Reading a minibinder interface, swap by swap

The surface this binder covers is a patch of loops and strands, where aromatic and aliphatic side chains lie among polar and charged ones. It belongs to a Hymenobacter protein containing a bacterial-type beta-hexosaminidase N-terminal domain. All structures and binding outcomes here are computed predictions rather than measurements.

Target: MLRYVLLLSGLLFLTAVPTFAQTGGLRTKPIDFDNTIVLTLPDEGPAAWKRAGRLIAQRGYPIRFASPELLTLSTEVMGARKATPLGFTVAVNGHELHLRGFTSYTDIASYQTSSSAQLLLIEYMDSGNARGRQWQELEDVARLLGGTRQYTRVGID

Starting binder, a helical protein of 81 residues: GVTVKELKEEMLKIFLEYRKTKDVKNARKKIKDFIKKNKKKAKSKKAKQVMKDVEIIFKGSPGVDIGDVAYLIYVHIRRNV

Computed backbone of the complex, before any changes:
Amino acid sequence: MLRYVLLLSGLLFLTAVPTFAQTGGLRTKPIDFDNTIVLTLPDEGPAAWKRAGRLIAQRGYPIRFASPELLTLSTEVMGARKATPLGFTVAVNGHELHLRGFTSYTDIASYQTSSSAQLLLIEYMDSGNARGRQWQELEDVARLLGGTRQYTRVGID
Amino acid sequence: GVTVKELKEEMLKIFLEYRKTKDVKNARKKIKDFIKKNKKKAKSKKAKQVMKDVEIIFKGSPGVDIGDVAYLIYVHIRRNV
């Protein structure tokens, strides 16, 4: 879908709406390129957020940023599963916890492109390679956190 | 000329085929052919830059699993659509 933001730059204040949205409903099974696990938890808000942070840190992913006001956190990128660099982000809203993984672009391959290197969200891959193992670690963290797991994809054009 | 969206769709097919077959030699050949063909077809600045970047990724990853290389190429193209 094309965005109108660029064509309307002269009317930016009045007409431009950047679109960032979940690209589908919640599903009980992941499909290719899903990037978010949504957990419906028995605990909520700050309690769920604190528990998630402790669990993830204890699993080997030190917290890099935490906002108790926004109920968000992110970790360092770690090779906790040896040679599979991975970090996590968590956002909690009520009983819902949104879990995503990320890695660095350069952790997959060394190269210099015309675009700046950016972090990559871990996407569902039914594969035995490093990408599939990163997704499996995301699934393992979700399993340890508990609740009802569902899957979705956010922020993909 | 070829658009970045068309490049994305073509590369996705190569990636998904590899996931089914696990045929490393075929995937490497298809990526090489993809680059050779589409460097010639890329006429816009954006498509030319995307194909330059794709070639850098492919040639810069000689020891990397070909599935990861295909994924990186696909994601790079996807980001530039």

Target residues are always labelled as such; all others are the binder's. Each mutant is built on and compared with the running best, initially the starting binder, and its swaps are carried forward only where stated.

Mutant 1. Q49 in helix 3 hydrogen-bonds to target S114, and Y74 in helix 4 rests on target F33. How does Q49→K + Y74→F alter the way the binder recognises the target?

Prediction: Recognition is essentially unchanged. K49 keeps the hydrogen bond and F74 keeps the ring contact, which suggests that the tyrosine hydroxyl is dispensable.

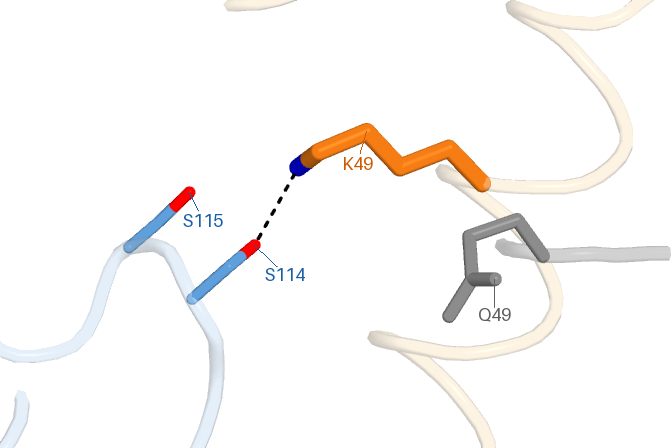
Q49→K beside target S114 and S115, with the old side chain gray, the new one orange and target residues blue. Each close-up shows one of several predicted models, with close polar atoms joined by dashes; only those that persist from model to model count as bonds in the text.

Mutant 2. L16 in helix 1 grazes target D32, while R78 in helix 4 forms a salt bridge with target E123, close to the positive target R153. Does L16→F + R78→D cost anything in predicted binding?

Prediction: Yes, a great deal, and the binder has no reliable placement. Aspartate may repel target E123, although the two swaps cannot be separated.

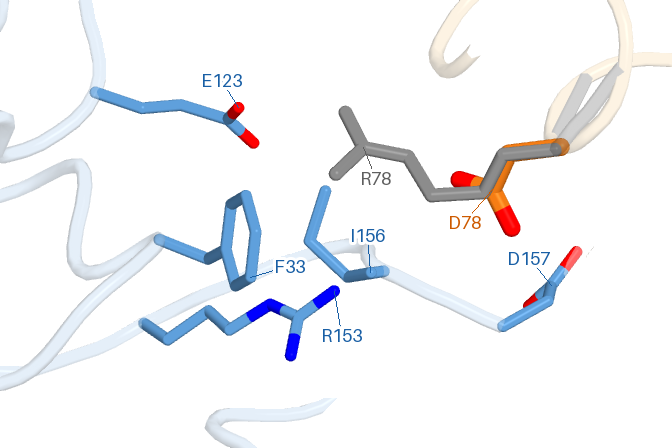
R78→D, overlaid on the earlier pose, with target E123, R153 and D157.

Mutant 3. In helix 4, G67 just reaches target N129 and Y74 lies against target F33. Does G67→L + Y74→A enhance modelled binding?

Prediction: No, it reduces it sharply, leaving the bound arrangement uncertain. Leucine may crowd a tight spot, alanine removes an aromatic contact, and either could be responsible.

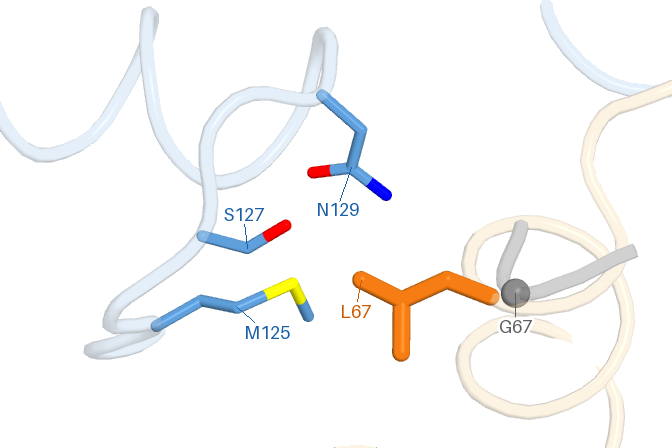
G67→L near target M125, S127 and N129.

Mutant 4. Q49 and D53 in helix 3 both hydrogen-bond to target S114, and D53 also touches target T113. Does Q49→R + D53→Y represent an improvement in predicted binding?

Prediction: No, a regression, with no dependable model of the complex. Perhaps bulky tyrosine cannot reproduce aspartate's bonds to the serine's side chain and backbone, though the arginine may contribute.

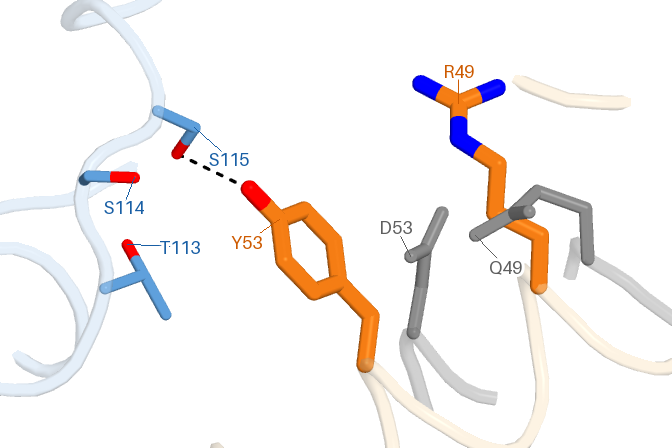
Q49→R + D53→Y with target T113, S114 and S115.

Mutant 5. V81, at the end of the chain, makes no lasting contact with the target. Is the V81→A mutant predicted to be the better binder?

Prediction: No, it is comparable. A81 makes no lasting contact either, which probably explains the tolerance. Elsewhere, I56 picks up a contact with target T113.

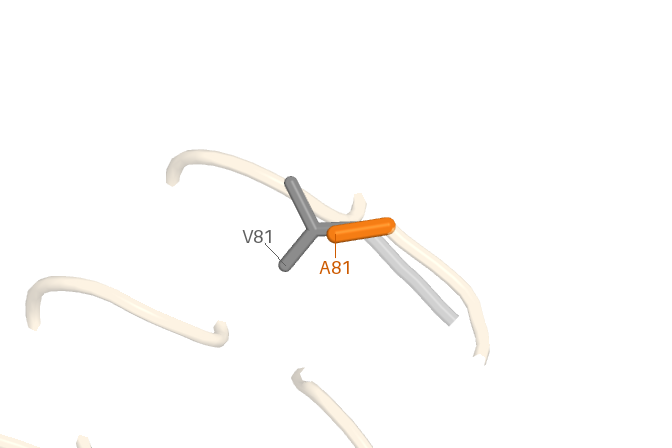
V81→A, with no target residue near enough to draw.

Mutant 6. L12 in helix 1 sits against target F33, and R79 in helix 4 hydrogen-bonds to the backbone of target L119. Is L12→K + R79→I expected to be affinity-enhancing, affinity-reducing or affinity-neutral?

Prediction: Affinity-enhancing, and both swaps enter the running best. K12 still touches target F33, though near the like charge of target R153, and I79 rests on target Q118. R19 gains a salt bridge to target D126. Lysine's hydrocarbon stem may stand in for leucine while isoleucine trades a hydrogen bond for packing, but neither earns the credit alone.

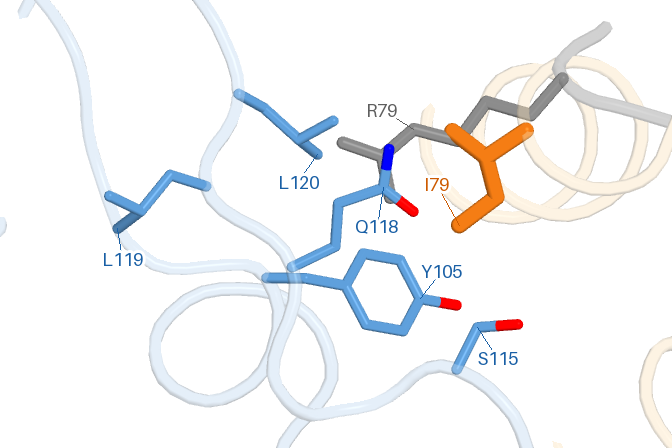
R79→I with target Y105, Q118, L119 and L120.

Mutant 7. R19 in helix 1 forms salt bridges with target D32 and D126, and L72 in helix 4 nestles against target Y105, I108 and A109. How does R19→E + L72→I alter recognition of the target?

Prediction: Recognition worsens. E19 loses both bridges, and I72 reaches only target Y105. An acid facing two acids and a differently branched side chain are both plausible causes.

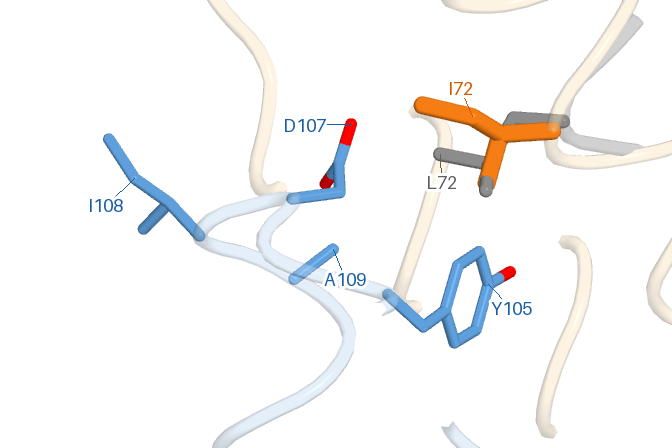
L72→I with target Y105, I108 and A109.

Mutant 8. L16 lies against target D32 and F33, and I79 against target Q118. Does L16→K + I79→R cost anything in computed binding?

Prediction: Yes, some is lost. R79 recovers its bond to the backbone of target L119, but K16 lets go of target D32, and the bridge from R19 to target D126 disappears. The restored bond apparently does not make up for the other changes.

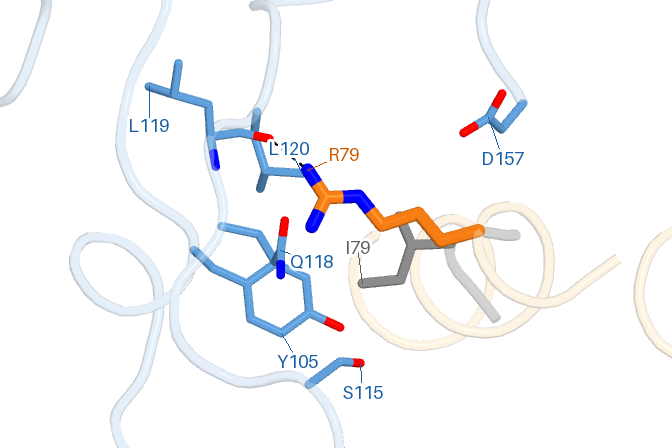
I79→R with target Y105, Q118 and L119.

Mutant 9. The ring of Y74 meets that of target F33. Does Y74→E enhance predicted binding?

Prediction: No, it reduces it greatly, and the binder cannot be placed with confidence. This lone swap shows that the position matters, probably because a charged carboxylate is a poor cover for an oily ring.

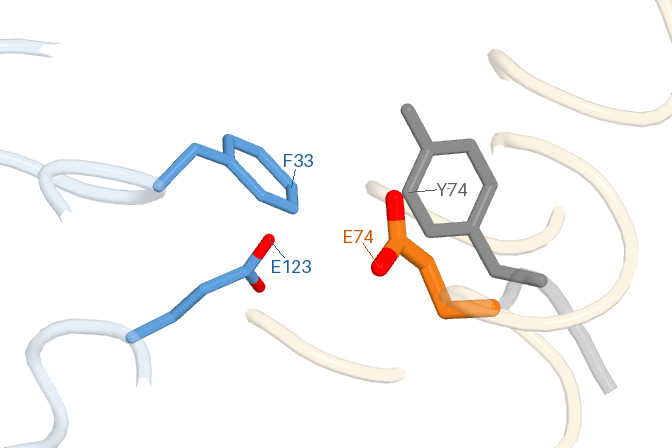
Y74→E with target F33 and E123.

Mutant 10. K8 in helix 1 forms a salt bridge with target D157. Does K8→P improve modelled binding?

Prediction: No, it is a regression. P8 has no stable target contact, and R19 exchanges its salt bridge with target D126 for a backbone hydrogen bond. Besides removing a charge, proline may distort the helix.

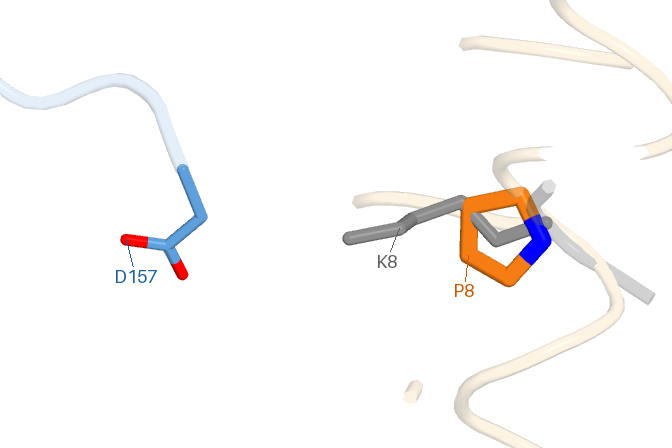
K8→P beside target D157.

Mutant 11. Neither G67 in helix 4 nor the terminal V81 consistently touches the target. Is G67→A + V81→A predicted to give the better binder?

Prediction: Yes, and it becomes the running best. A67 brushes target N129, and nearby D65 now leans on that residue too. Since V81→A alone was neutral earlier, G67→A is the likelier cause. Alanine may steady the helix while fitting where leucine might not.

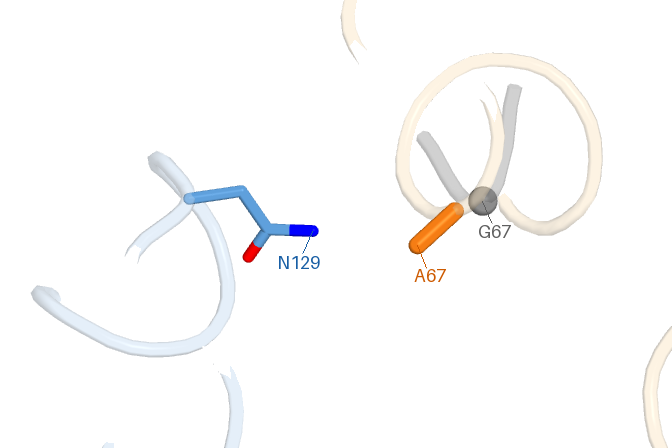
G67→A beside target N129.

Mutant 12. I57 in helix 3 rests on target Y111. How would you categorise the expected effect of I57→K: affinity-enhancing, affinity-reducing or affinity-neutral?

Prediction: Affinity-enhancing, so K57 joins the running best. The binder shifts, K57 lies against target I108, and D65 replaces D68 in hydrogen-bonding to target N129. Lysine forms no salt bridge with the target, so the benefit may come from its flexible stem and the altered seating.

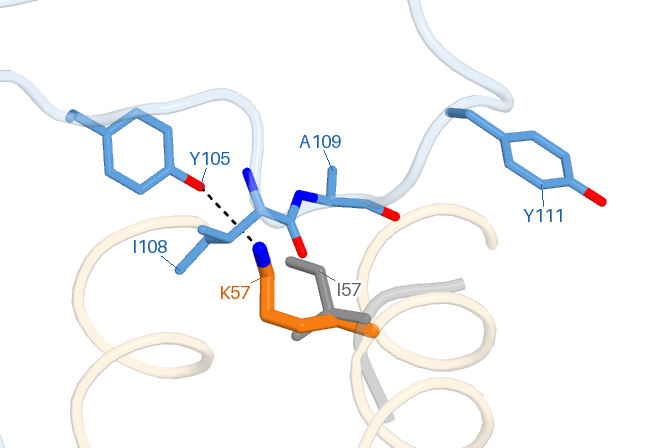
I57→K with target I108, A109 and Y111.

Mutant 13. K57 now contacts target I108. How does K57→G alter the way the binder recognises the target?

Prediction: Recognition worsens. G57 only skims target I108 and Y111. Lost side-chain packing and a floppier helix probably outweigh new contacts made by I73 and I79.

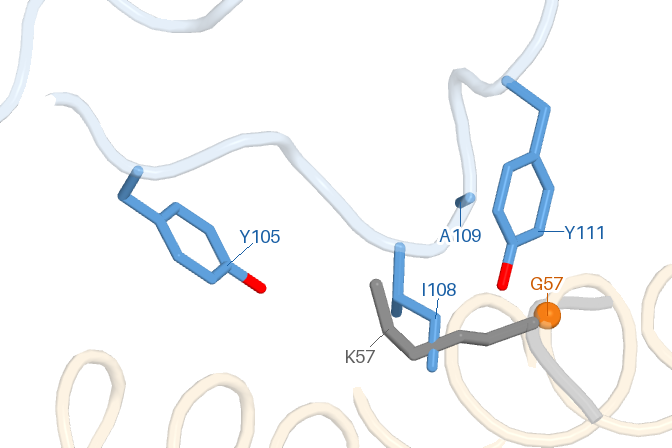
K57→G with target Y105, I108 and Y111.

Mutant 14. Starting again from K57 against target I108, does K57→Y cost anything in predicted binding?

Prediction: Yes, it weakens. Y57 still meets target I108, so that contact alone seems insufficient. D65 loses target N129 while D68 regains its hydrogen bond there, suggesting that the rigid ring seats the binder differently.

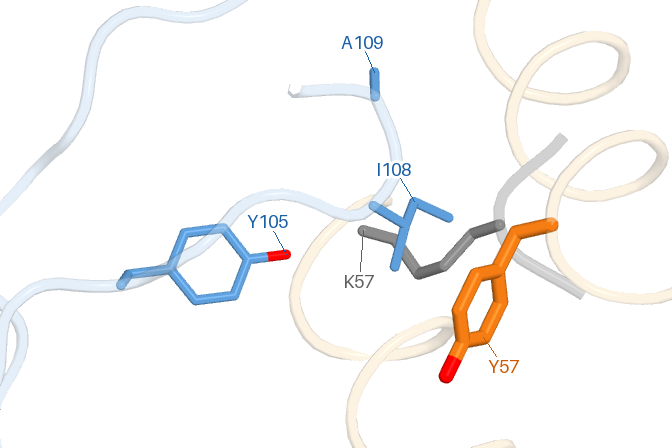
K57→Y with target Y105, I108 and A109.

Mutant 15. K8 now only grazes target D157, while R78 pairs with target E123. Does K8→M + R78→K enhance computed binding?

Prediction: No, it reduces it severely. The binder shifts and M8 finds no steady partner, yet K78 bridges to both target E123 and D157. The contacts do not explain so large a drop, and neither swap is isolated.

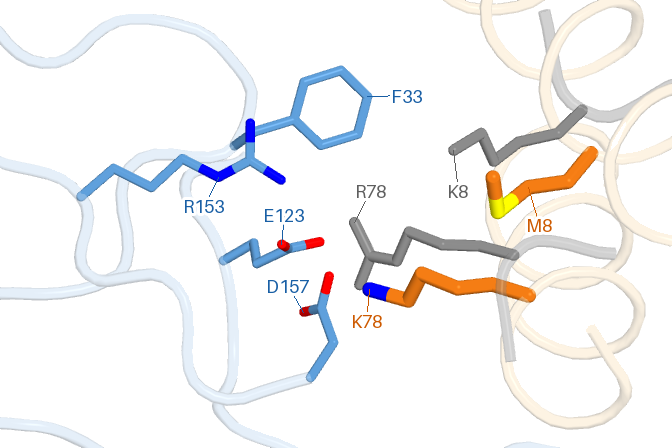
K8→M + R78→K with target E123, R153 and D157.

Mutant 16. R19 bridges target D32 and D126, and K57 touches target I108. Does R19→A + K57→R represent an improvement in predicted binding?

Prediction: No, a large regression, with no trustworthy bound position. Alanine cannot form salt bridges, a loss that echoes mutant 7, but arginine at 57 may also fit poorly.

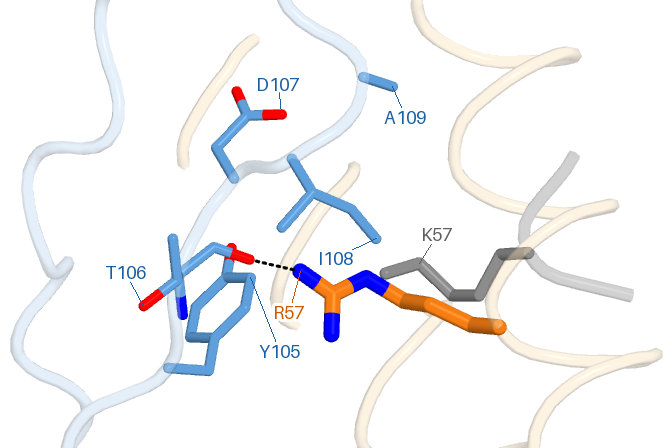
K57→R with target Y105, D107 and I108.

Mutant 17. K57 leans on target I108, and R78 pairs with target E123. Is K57→E + R78→Q predicted to give the better binder?

Prediction: No, a far worse one, whose placement is unresolved. Neutral glutamine cannot keep the salt bridge, and reversing the charge at 57 may add to the damage.

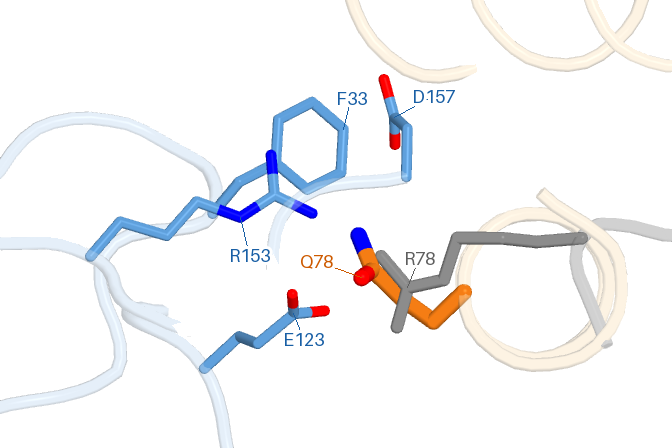
R78→Q, overlaid on the earlier pose, with target F33, E123 and R153.

Mutant 18. Y71 in helix 4 lies against target M125 and R131 and hydrogen-bonds to target E123, the partner of R78. Is Y71→P + R78→N expected to enhance affinity, reduce it or leave it alone?

Prediction: Strongly affinity-reducing, and no convincing complex emerges. Both side chains that bond to target E123 are gone, and proline probably disrupts helix 4.

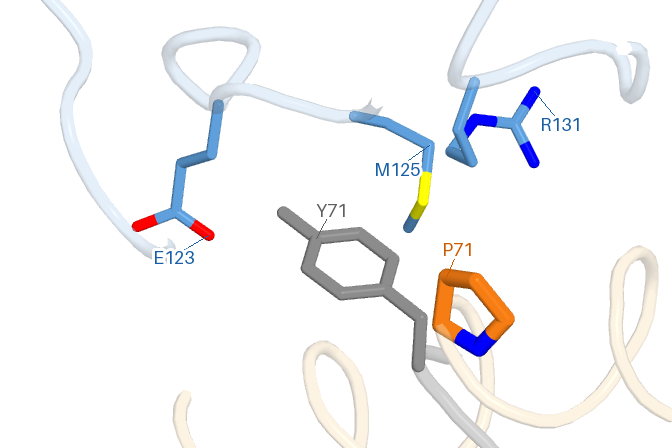
Y71→P, overlaid on the earlier pose, with target E123, M125 and R131.

Mutant 19. Y74 covers target F33, one helical turn from the bridge between R78 and target E123. How does Y74→K + R78→E alter recognition of the target?

Prediction: Recognition worsens greatly, and the binder has no reliable position. Losing the ring and facing target E123 with an acid could each contribute.

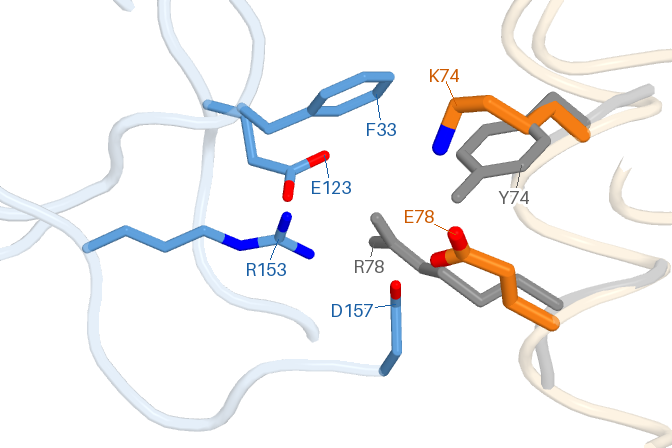
Y74→K + R78→E, overlaid on the earlier pose, with target F33, E123 and R153.

The best design overall is mutant 12, carrying L12→K + I57→K + G67→A + R79→I + V81→A. Its interface is modelled with confidence, and it is predicted to bind far better than the start.

Final binder: GVTVKELKEEMKKIFLEYRKTKDVKNARKKIKDFIKKNKKKAKSKKAKQVMKDVEIKFKGSPGVDIADVAYLIYVHIRINA

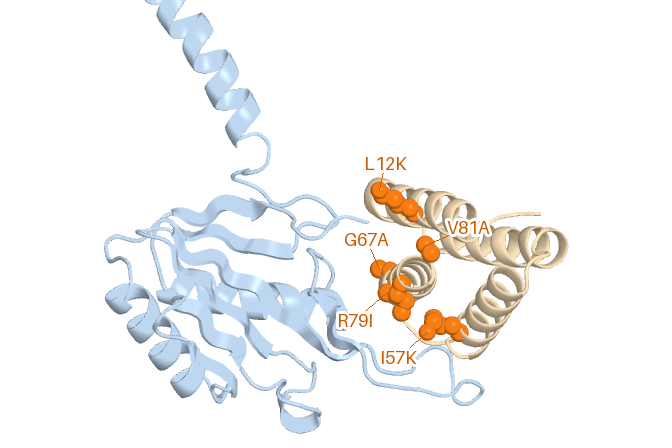
The final complex, with the target pale blue, the binder pale orange and side chains that differ from the start as orange spheres.

The predictions favour an interface centred on helix 4: an aromatic ring at 74 against target F33, tyrosine at 71 and arginine at 78 bonded to target E123, and a small alanine at 67. Every mutant replacing R78 fares far worse, even with lysine, although each carries a second swap.

On helix 1, they favour K12, F15 and L16 around target F33, with K12 also bridging to target D157 in the final model, and R19 pairing with target D32 and D126. Isoleucine at 79, which ends up against target Y105, is favoured together with K12. At 57, beside target I108, flexible lysine does better than isoleucine, glycine or tyrosine.

The predictions argue most directly against glutamate at 74 and proline at 8. With less certainty, because the swaps come in pairs, they also discourage bulk at 67, proline at 71 and giving up the arginine at either 19 or 78.